The site addressed here, on a peptidase S26 domain-containing protein from Actinomycetota, mixes positively charged arginines with nonpolar side chains. A binder must cover the nonpolar surface while providing partners for the charged and hydrogen-bonding groups beside it. All structures and binding effects described here are predicted by computation, and none has been measured.

Target sequence: MASRAVGPRLEWVVRRLVVEGASMAPTYPPGERLTALRPWRRVREGDVVVVRDPRDPERWLLKRCVARRARWIEVRGDNEAASTDSRDFGPLDVADVAYVVPRPRPAPVAGPAALHGG

Starting binder, a 117-residue nanobody: QVQLQESGGGLVQAGGSLRLSCKASGIKFEENLTTWYRQAPGKERELVALIAPDGGTLTVDSVKGRFTISRDNVQNTVYLEMNNLKPEDTAVYYCNAISFDDDESYWGQGTQVTVSS

Backbone model:
Amino acid sequence: MASRAVGPRLEWVVRRLVVEGASMAPTYPPGERLTALRPWRRVREGDVVVVRDPRDPERWLLKRCVARRARWIEVRGDNEAASTDSRDFGPLDVADVAYVVPRPRPAPVAGPAALHGG
Amino acid sequence: QVQLQESGGGLVQAGGSLRLSCKASGIKFEENLTTWYRQAPGKERELVALIAPDGGTLTVDSVKGRFTISRDNVQNTVYLEMNNLKPEDTAVYYCNAISFDDDESYWGQGTQVTVSS
């Protein structure tokens, strides 16, 4: 759903955000400040995007685009254990991407085996 | 120390052209977000154009087709090429950089552009 735009103002194009939750940790830990832009180019694999949660439109999600097929993208949190993402709600329409981080940090490489269940 | 220095402003007749430059030290434009803003008397500062680290650009509709942002990575300089200038383009033009390394925003001092009819 397209938002109603009033005109080209700074706050409509460039957003300063504070990360909530752990789904992008350690890449973007909770409390991290970041700058994101309205999409200025085609969203592609590796981009970090800001989207509305398709299950709760009042929530914003910060996730990584891990695949794109035509207008559809799959998103995942870098922190698999803490992320609700396309594995839970399916692909998203790229037109619903509100913001893109212009210099995304690389996803962490797989580390030593993590403890499961504690 | 991050410093941004704009140049290239001046007085020009309507329909004319100017090229603004923003040269940086202490920050690489190639790795960060660079934006041109402008502020006319009595108005709020507004975005004009930006260039992302990957070289992609965004230009606002009011100047699209007339203004072009570009970057020279060797000279560490961002340009705003302004063509077919109109009196409503009269403003102080500011270069801004957002550093993703230290999460800070840096501003130049501004350069005046005056377009006479």

Residues are numbered sequentially along each chain, without an antibody numbering scheme. Mutations are always in the binder, and each round is compared with the baseline, the best design up to that point.

Round 1 introduces E31→A/P53→E, and the modelled interface improves, making this the baseline. In CDR2, P53 only grazes target P102 and R103, whereas glutamate lies against both and hydrogen-bonds to the R103 backbone. CDR1 position 31 keeps its backbone hydrogen bond to target R103, although binder D54 loses a salt bridge to target R44. The new bond may explain the gain, but neither mutation is tested alone.

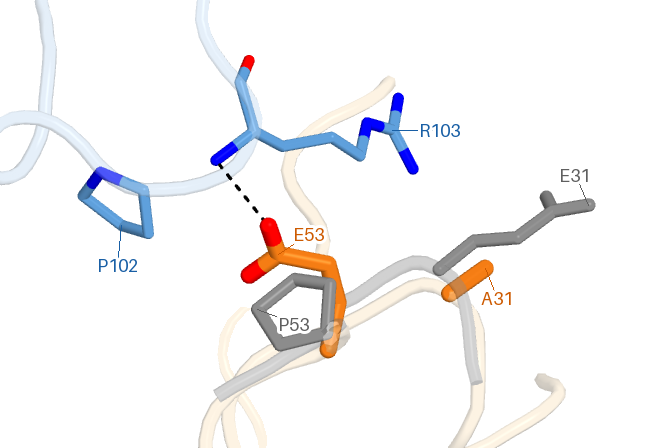
E31→A/P53→E near target P102 and R103, with old side chains gray, new ones orange and target residues blue. Dashes in these pictures mark polar contacts in a single prediction; only those that persist from model to model count as bonds in the text.

In round 2, L50→W is predicted to be severely damaging. This CDR2 leucine rests against target L37, and the variant has no reliable binding pose. The indole ring is probably too large for the space.

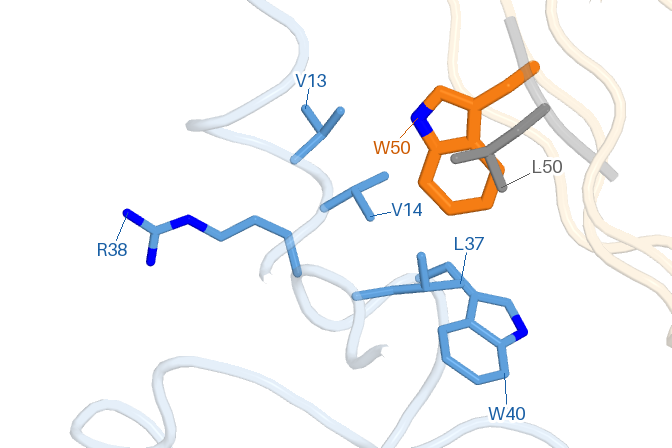
L50→W with target V13, V14, L37, R38 and W40.

Round 3 combines A52→G/F100→L, which the calculation strongly disfavors. In the baseline, A52 in CDR2 contacts target W40, and F100 in CDR3 contacts target P102 and R103. Both side chains shrink and no dependable pose emerges, so this round cannot apportion the loss.

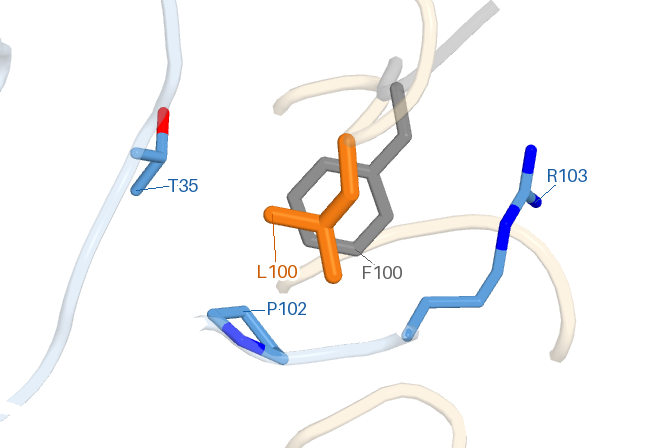
F100→L near target T35, P102 and R103, with the variant overlaid on the baseline pose.

D54→T, in round 4, is computed to be highly unfavorable. The CDR2 aspartate lies against target W40, hydrogen-bonds to it and forms a salt bridge with target R41. Threonine lacks the charge and branches near the backbone, either of which might explain why the variant cannot be placed with confidence.

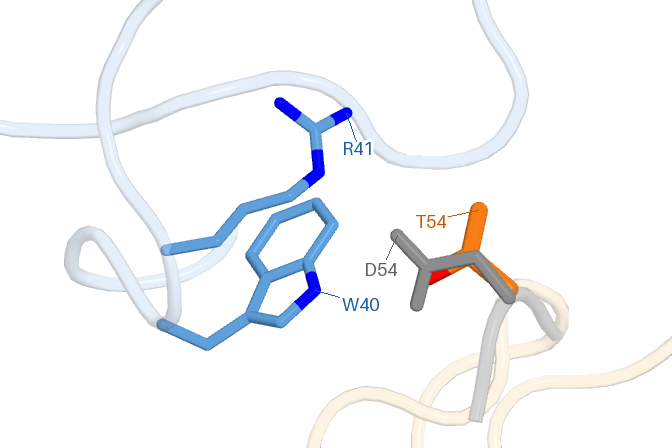
D54→T near target W40 and R41, overlaid on the baseline pose.

Round 5 tests F100→L alone; it is predicted to be advantageous and is carried forward. Leucine keeps the contacts with target P102 and R103 and adds a backbone hydrogen bond to R103, perhaps because a smaller side chain lets the loop settle. Binder D103 gains a hydrogen bond to target T35 but loses its salt bridge to target R33, and the bond from binder A31 lapses. The result implicates A52→G in the loss in round 3.

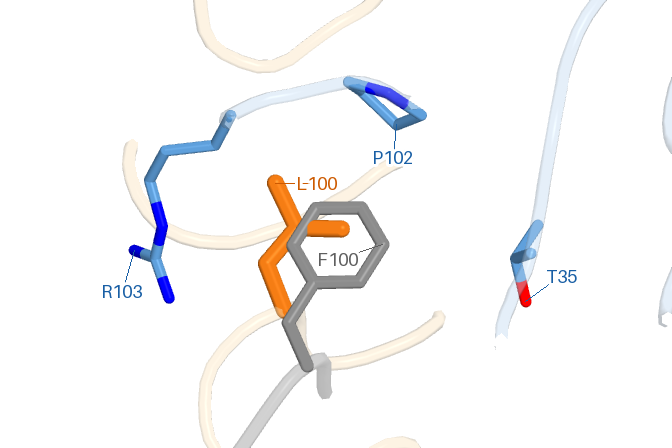
F100→L with target T35, P102 and R103.

With L33→N in round 6, the modelled interface deteriorates sharply. This CDR1 leucine spans target T35, L37 and P102, a largely nonpolar patch that would poorly satisfy an amide. No trustworthy pose is found.

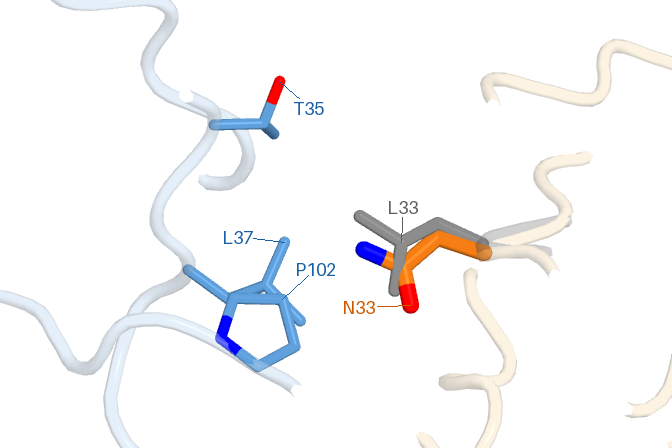
L33→N near target T35, L37 and P102, overlaid on the baseline pose.

Round 7, L33→D/D54→N, is strongly disfavored by the calculation and again leaves the pose uncertain. It puts a charge at that nonpolar patch and removes the charge paired with target R41. Either could be responsible.

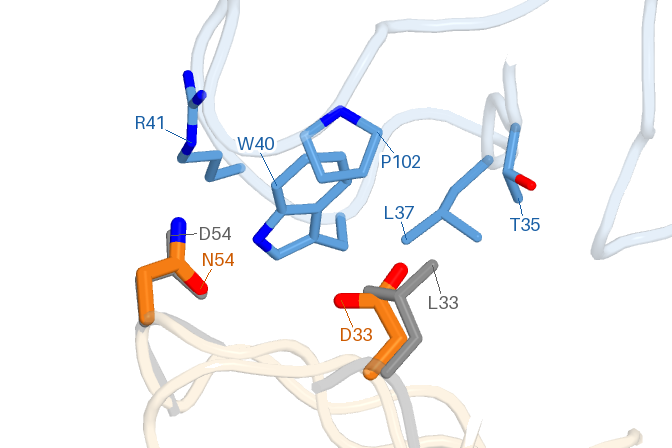
L33→D/D54→N near target T35, L37, W40, R41 and P102, overlaid on the baseline pose.

In round 8, L100→V/D101→G is predicted to be very damaging, with no credible pose. Valine shortens the side chain that meets target P102 and R103, while glycine removes a salt bridge to R103 and may loosen CDR3. These effects are not separated.

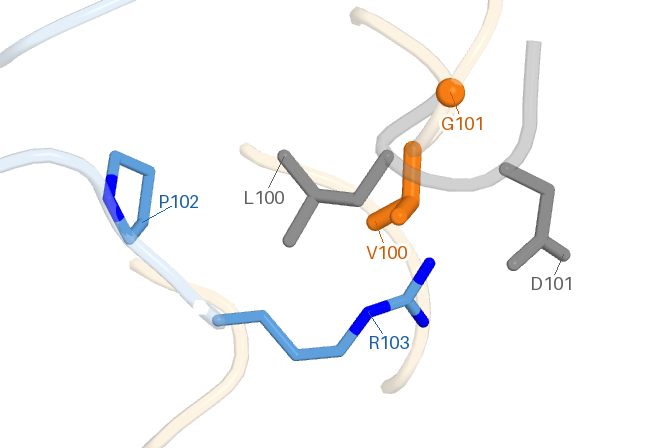
L100→V/D101→G near target P102 and R103, overlaid on the baseline pose.

Round 9 pairs A52→F/D103→N and is computed to be markedly unfavorable. The binder adopts a different pose, with F52 against target P102 and R103 instead of W40. Binder N103 still touches target R16 but lacks the aspartate's salt bridge and backbone hydrogen bond to it, as well as the bond to target T35. Crowding by phenylalanine may drive the shift, though this is unproven.

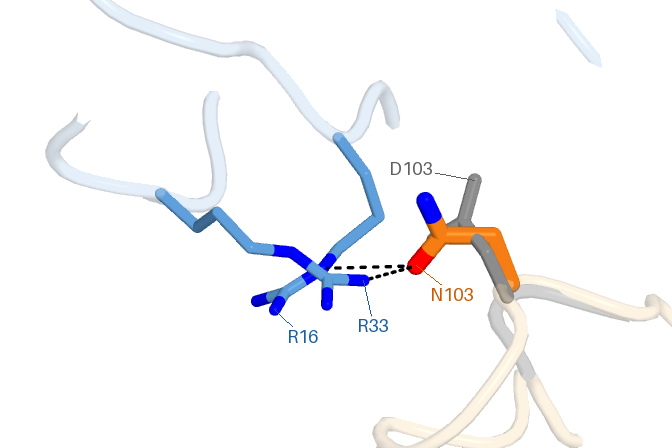
D103→N near target R16 and R33, with the baseline binder overlaid on the new pose.

The mutation in round 10 is G56→S, and the modelled interface deteriorates. Where the CDR2 glycine only brushes target W40, serine hydrogen-bonds to it, but binder D54 loses both its bond to that tryptophan and its packing there. Polar contacts gained with target T35, R44 and R103 evidently do not compensate.

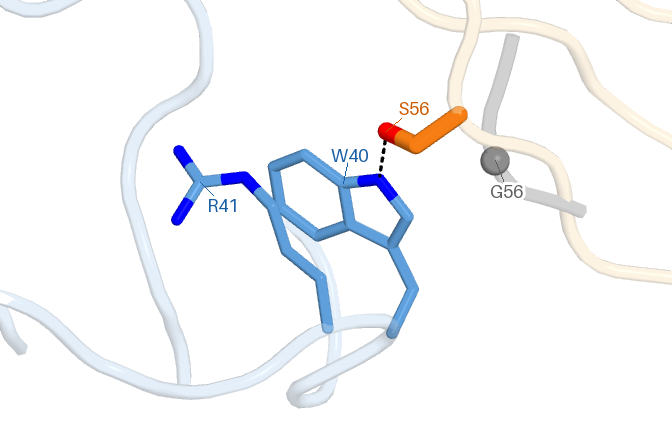
G56→S with target W40 and R41.

Round 11 makes L58→Y, which is disfavored by the calculation. The CDR2 leucine sits against target R38 and W40, whereas tyrosine contacts target V13 instead. Together with round 10, this suggests that the existing fit around W40 is worth preserving.

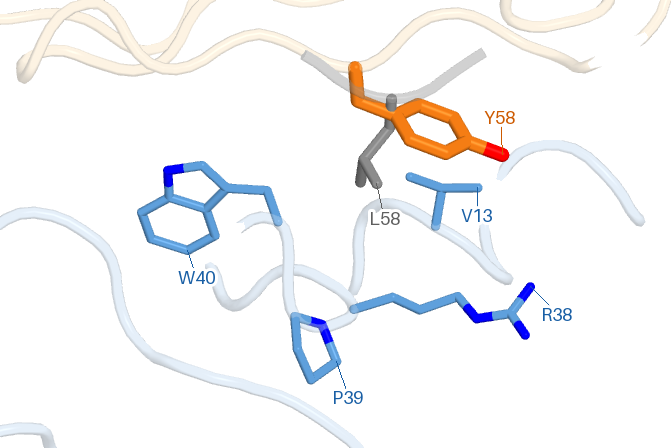
L58→Y with target V13, R38, P39 and W40.

In round 12, D103→Q is computed to be favorable and enters the baseline. Glutamine gives up the salt bridge to target R16 but keeps the backbone hydrogen bond to it. The longer side chain lies along target R33 and L34 and bonds to both the backbone and side chain of target T35. Binder I98 now touches target R16, and binder A31 regains its bond to target R103 as binder L100 loses its own. Fit along this strand appears to outweigh the lost charge.

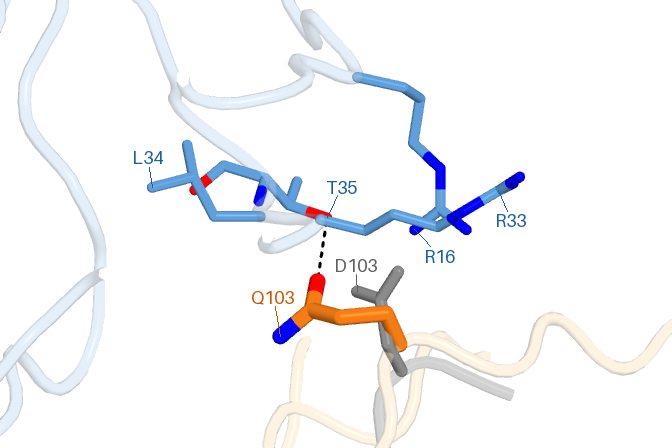
D103→Q with target R16, R33, L34 and T35.

Round 13, A31→G/E53→D, is favored by the calculation, and both mutations are retained. G31 keeps the backbone hydrogen bond to target R103, and D53 reproduces the glutamate's contacts with target P102 and R103. The unchanged contacts do not explain the gain or assign it to either mutation.

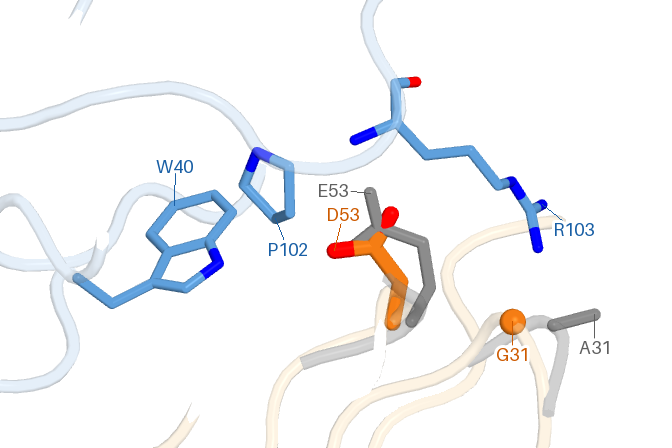
A31→G/E53→D with target W40, P102 and R103.

Q103→N, in round 14, is predicted to be damaging. The shorter amide still hydrogen-bonds to target T35 and adds a bond to the backbone of target R33, but no longer packs against R33. Binder L58 and I98 lose contact with target R38 and R16, respectively, and binder E104 loses its salt bridge to target R33. Reach seems to matter as well as hydrogen bonding.

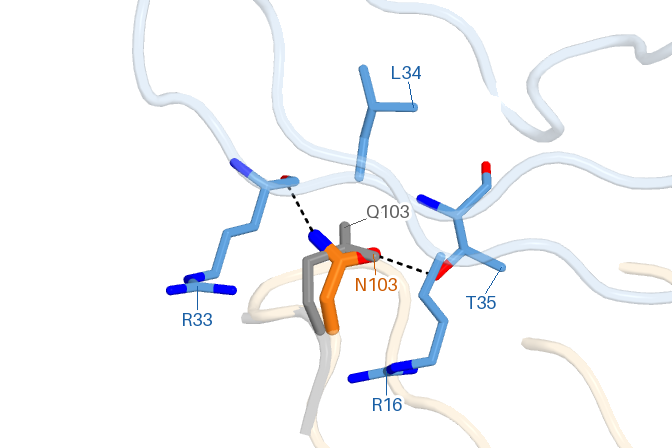
Q103→N with target R16, R33, L34 and T35.

Round 15 introduces I98→Q, computed to be unfavorable. This CDR3 position trades packing against target R16 for a hydrogen bond to target T35. Binder L33 loses contact with T35, and binder Q103 with target R33 and L34, so the new bond may come at its neighbors' expense.

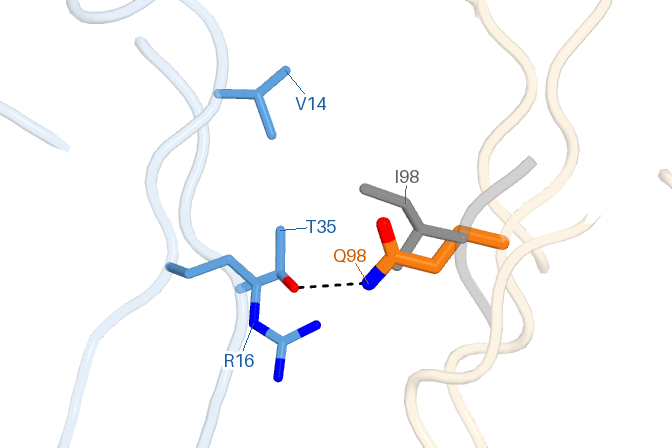
I98→Q with target V14, R16 and T35.

In round 16, L33→I is predicted to be tolerated, with no clear gain, and the baseline keeps leucine. Isoleucine misses target T35 but still covers target L37 and P102. Given the asparagine and aspartate variants, nonpolar character seems more important here than exact shape.

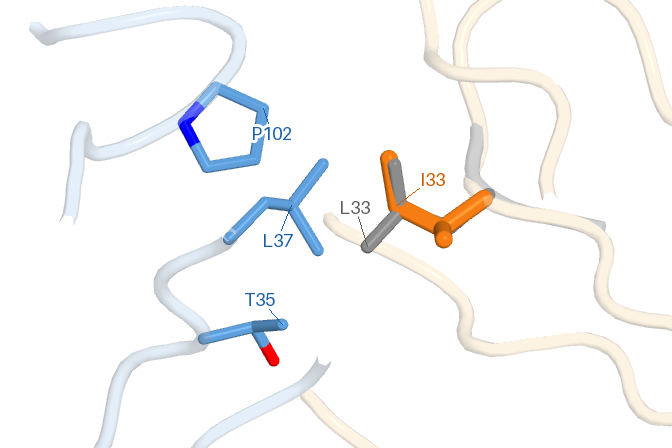
L33→I with target T35, L37 and P102.

With D53→L/E104→S in round 17, the modelled interface deteriorates greatly. Leucine still touches target P102 and R103, but its side chain cannot hydrogen-bond to the R103 backbone. In CDR3, serine drops the salt bridge to target R33 and makes no persistent contact. Both losses may contribute, and a restored bond from binder L100 to target R103 does not offset them.

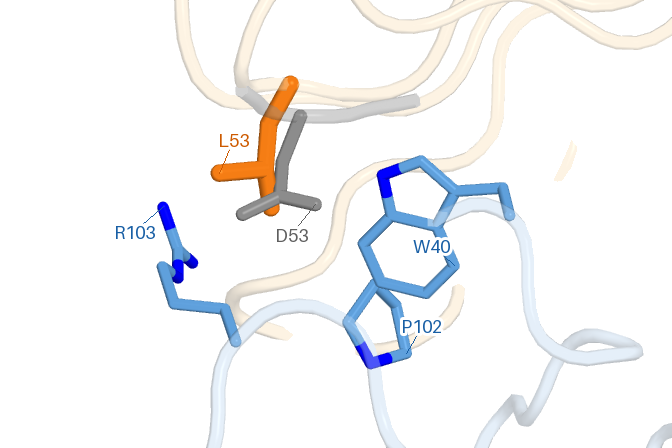
D53→L with target W40, P102 and R103.

Round 18, D53→E/Q103→A, is strongly disfavored by the calculation. Glutamate preserves the contacts of position 53, whereas alanine keeps only the backbone bond to target R16 and abandons target R33, L34 and T35. Binder L58 and I98 lose the same contacts as in round 14. Q103→A is the likelier cause, although it is not isolated.

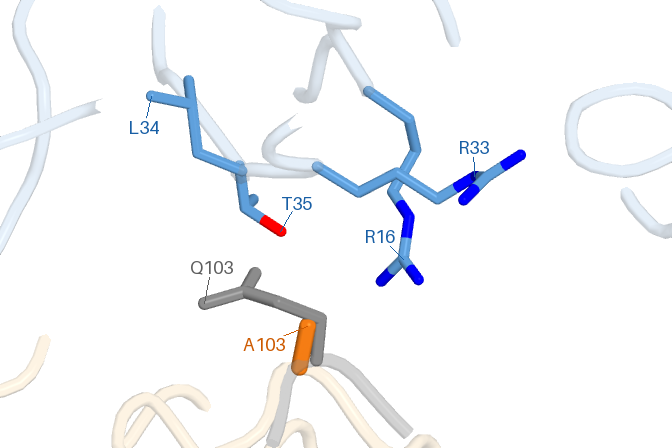
Q103→A with target R16, R33, L34 and T35.

In round 19, D101→V leaves the modelled interface about as good as before and is not adopted. The salt bridge to target R103 gives way to a glancing contact, and binder L33 shifts from target T35 and P102 toward V14. This salt bridge appears dispensable, so its loss alone probably does not explain round 8.

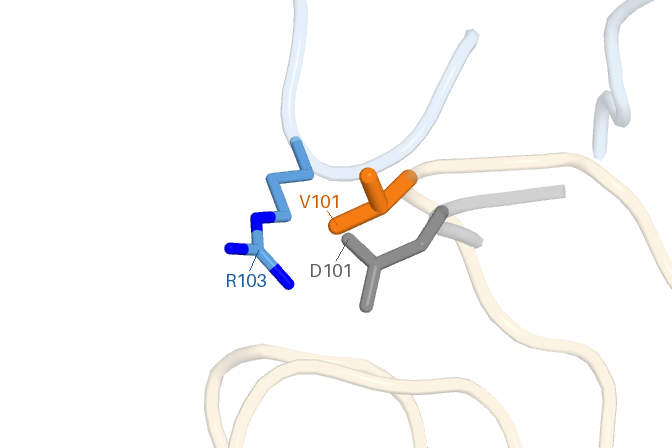
D101→V with target R103.

The best design is the baseline established in round 13, which differs from the start by E31→G/P53→D/F100→L/D103→Q. It is predicted to be far better than the starting nanobody, and its interface is modelled with confidence.

Final sequence: QVQLQESGGGLVQAGGSLRLSCKASGIKFEGNLTTWYRQAPGKERELVALIADDGGTLTVDSVKGRFTISRDNVQNTVYLEMNNLKPEDTAVYYCNAISLDDQESYWGQGTQVTVSS

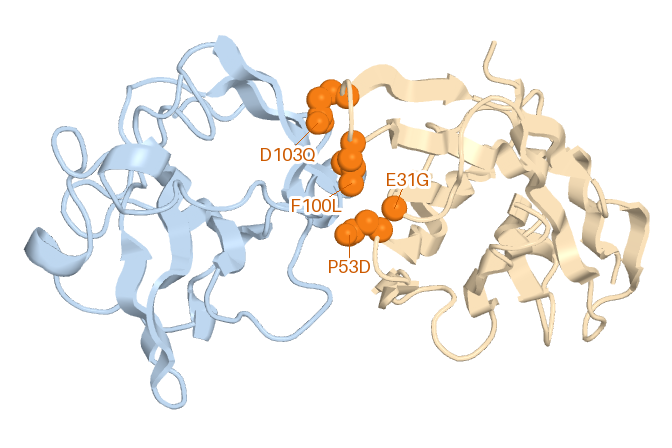
The final complex, with the target pale blue, the binder pale orange and side chains that differ from the start as orange spheres.

For this target, the predictions favor aliphatic side chains over L37 and P102: leucine or isoleucine at binder position 33, and leucine at 50 and 100. Around target W40 they favor keeping binder A52, G56 and L58, with D54 also pairing with target R41. Binder position 53 suits an acidic residue that hydrogen-bonds to the backbone of target R103, while 31 binds through its backbone and needs no side chain. Along target R16 and R33 to T35, the preferred arrangement is glutamine at binder position 103 and isoleucine at 98, with E104 retained on less direct evidence.

The calculations disfavor polar residues at binder position 33, large aromatics at 50 and 58, threonine at 54, shorter replacements for Q103, and probably both glycine and phenylalanine at 52. Despite the many arginines, the salt bridges from binder D101 and D103 can be given up, and added hydrogen bonds are predicted to be a poor trade when they disturb existing packing.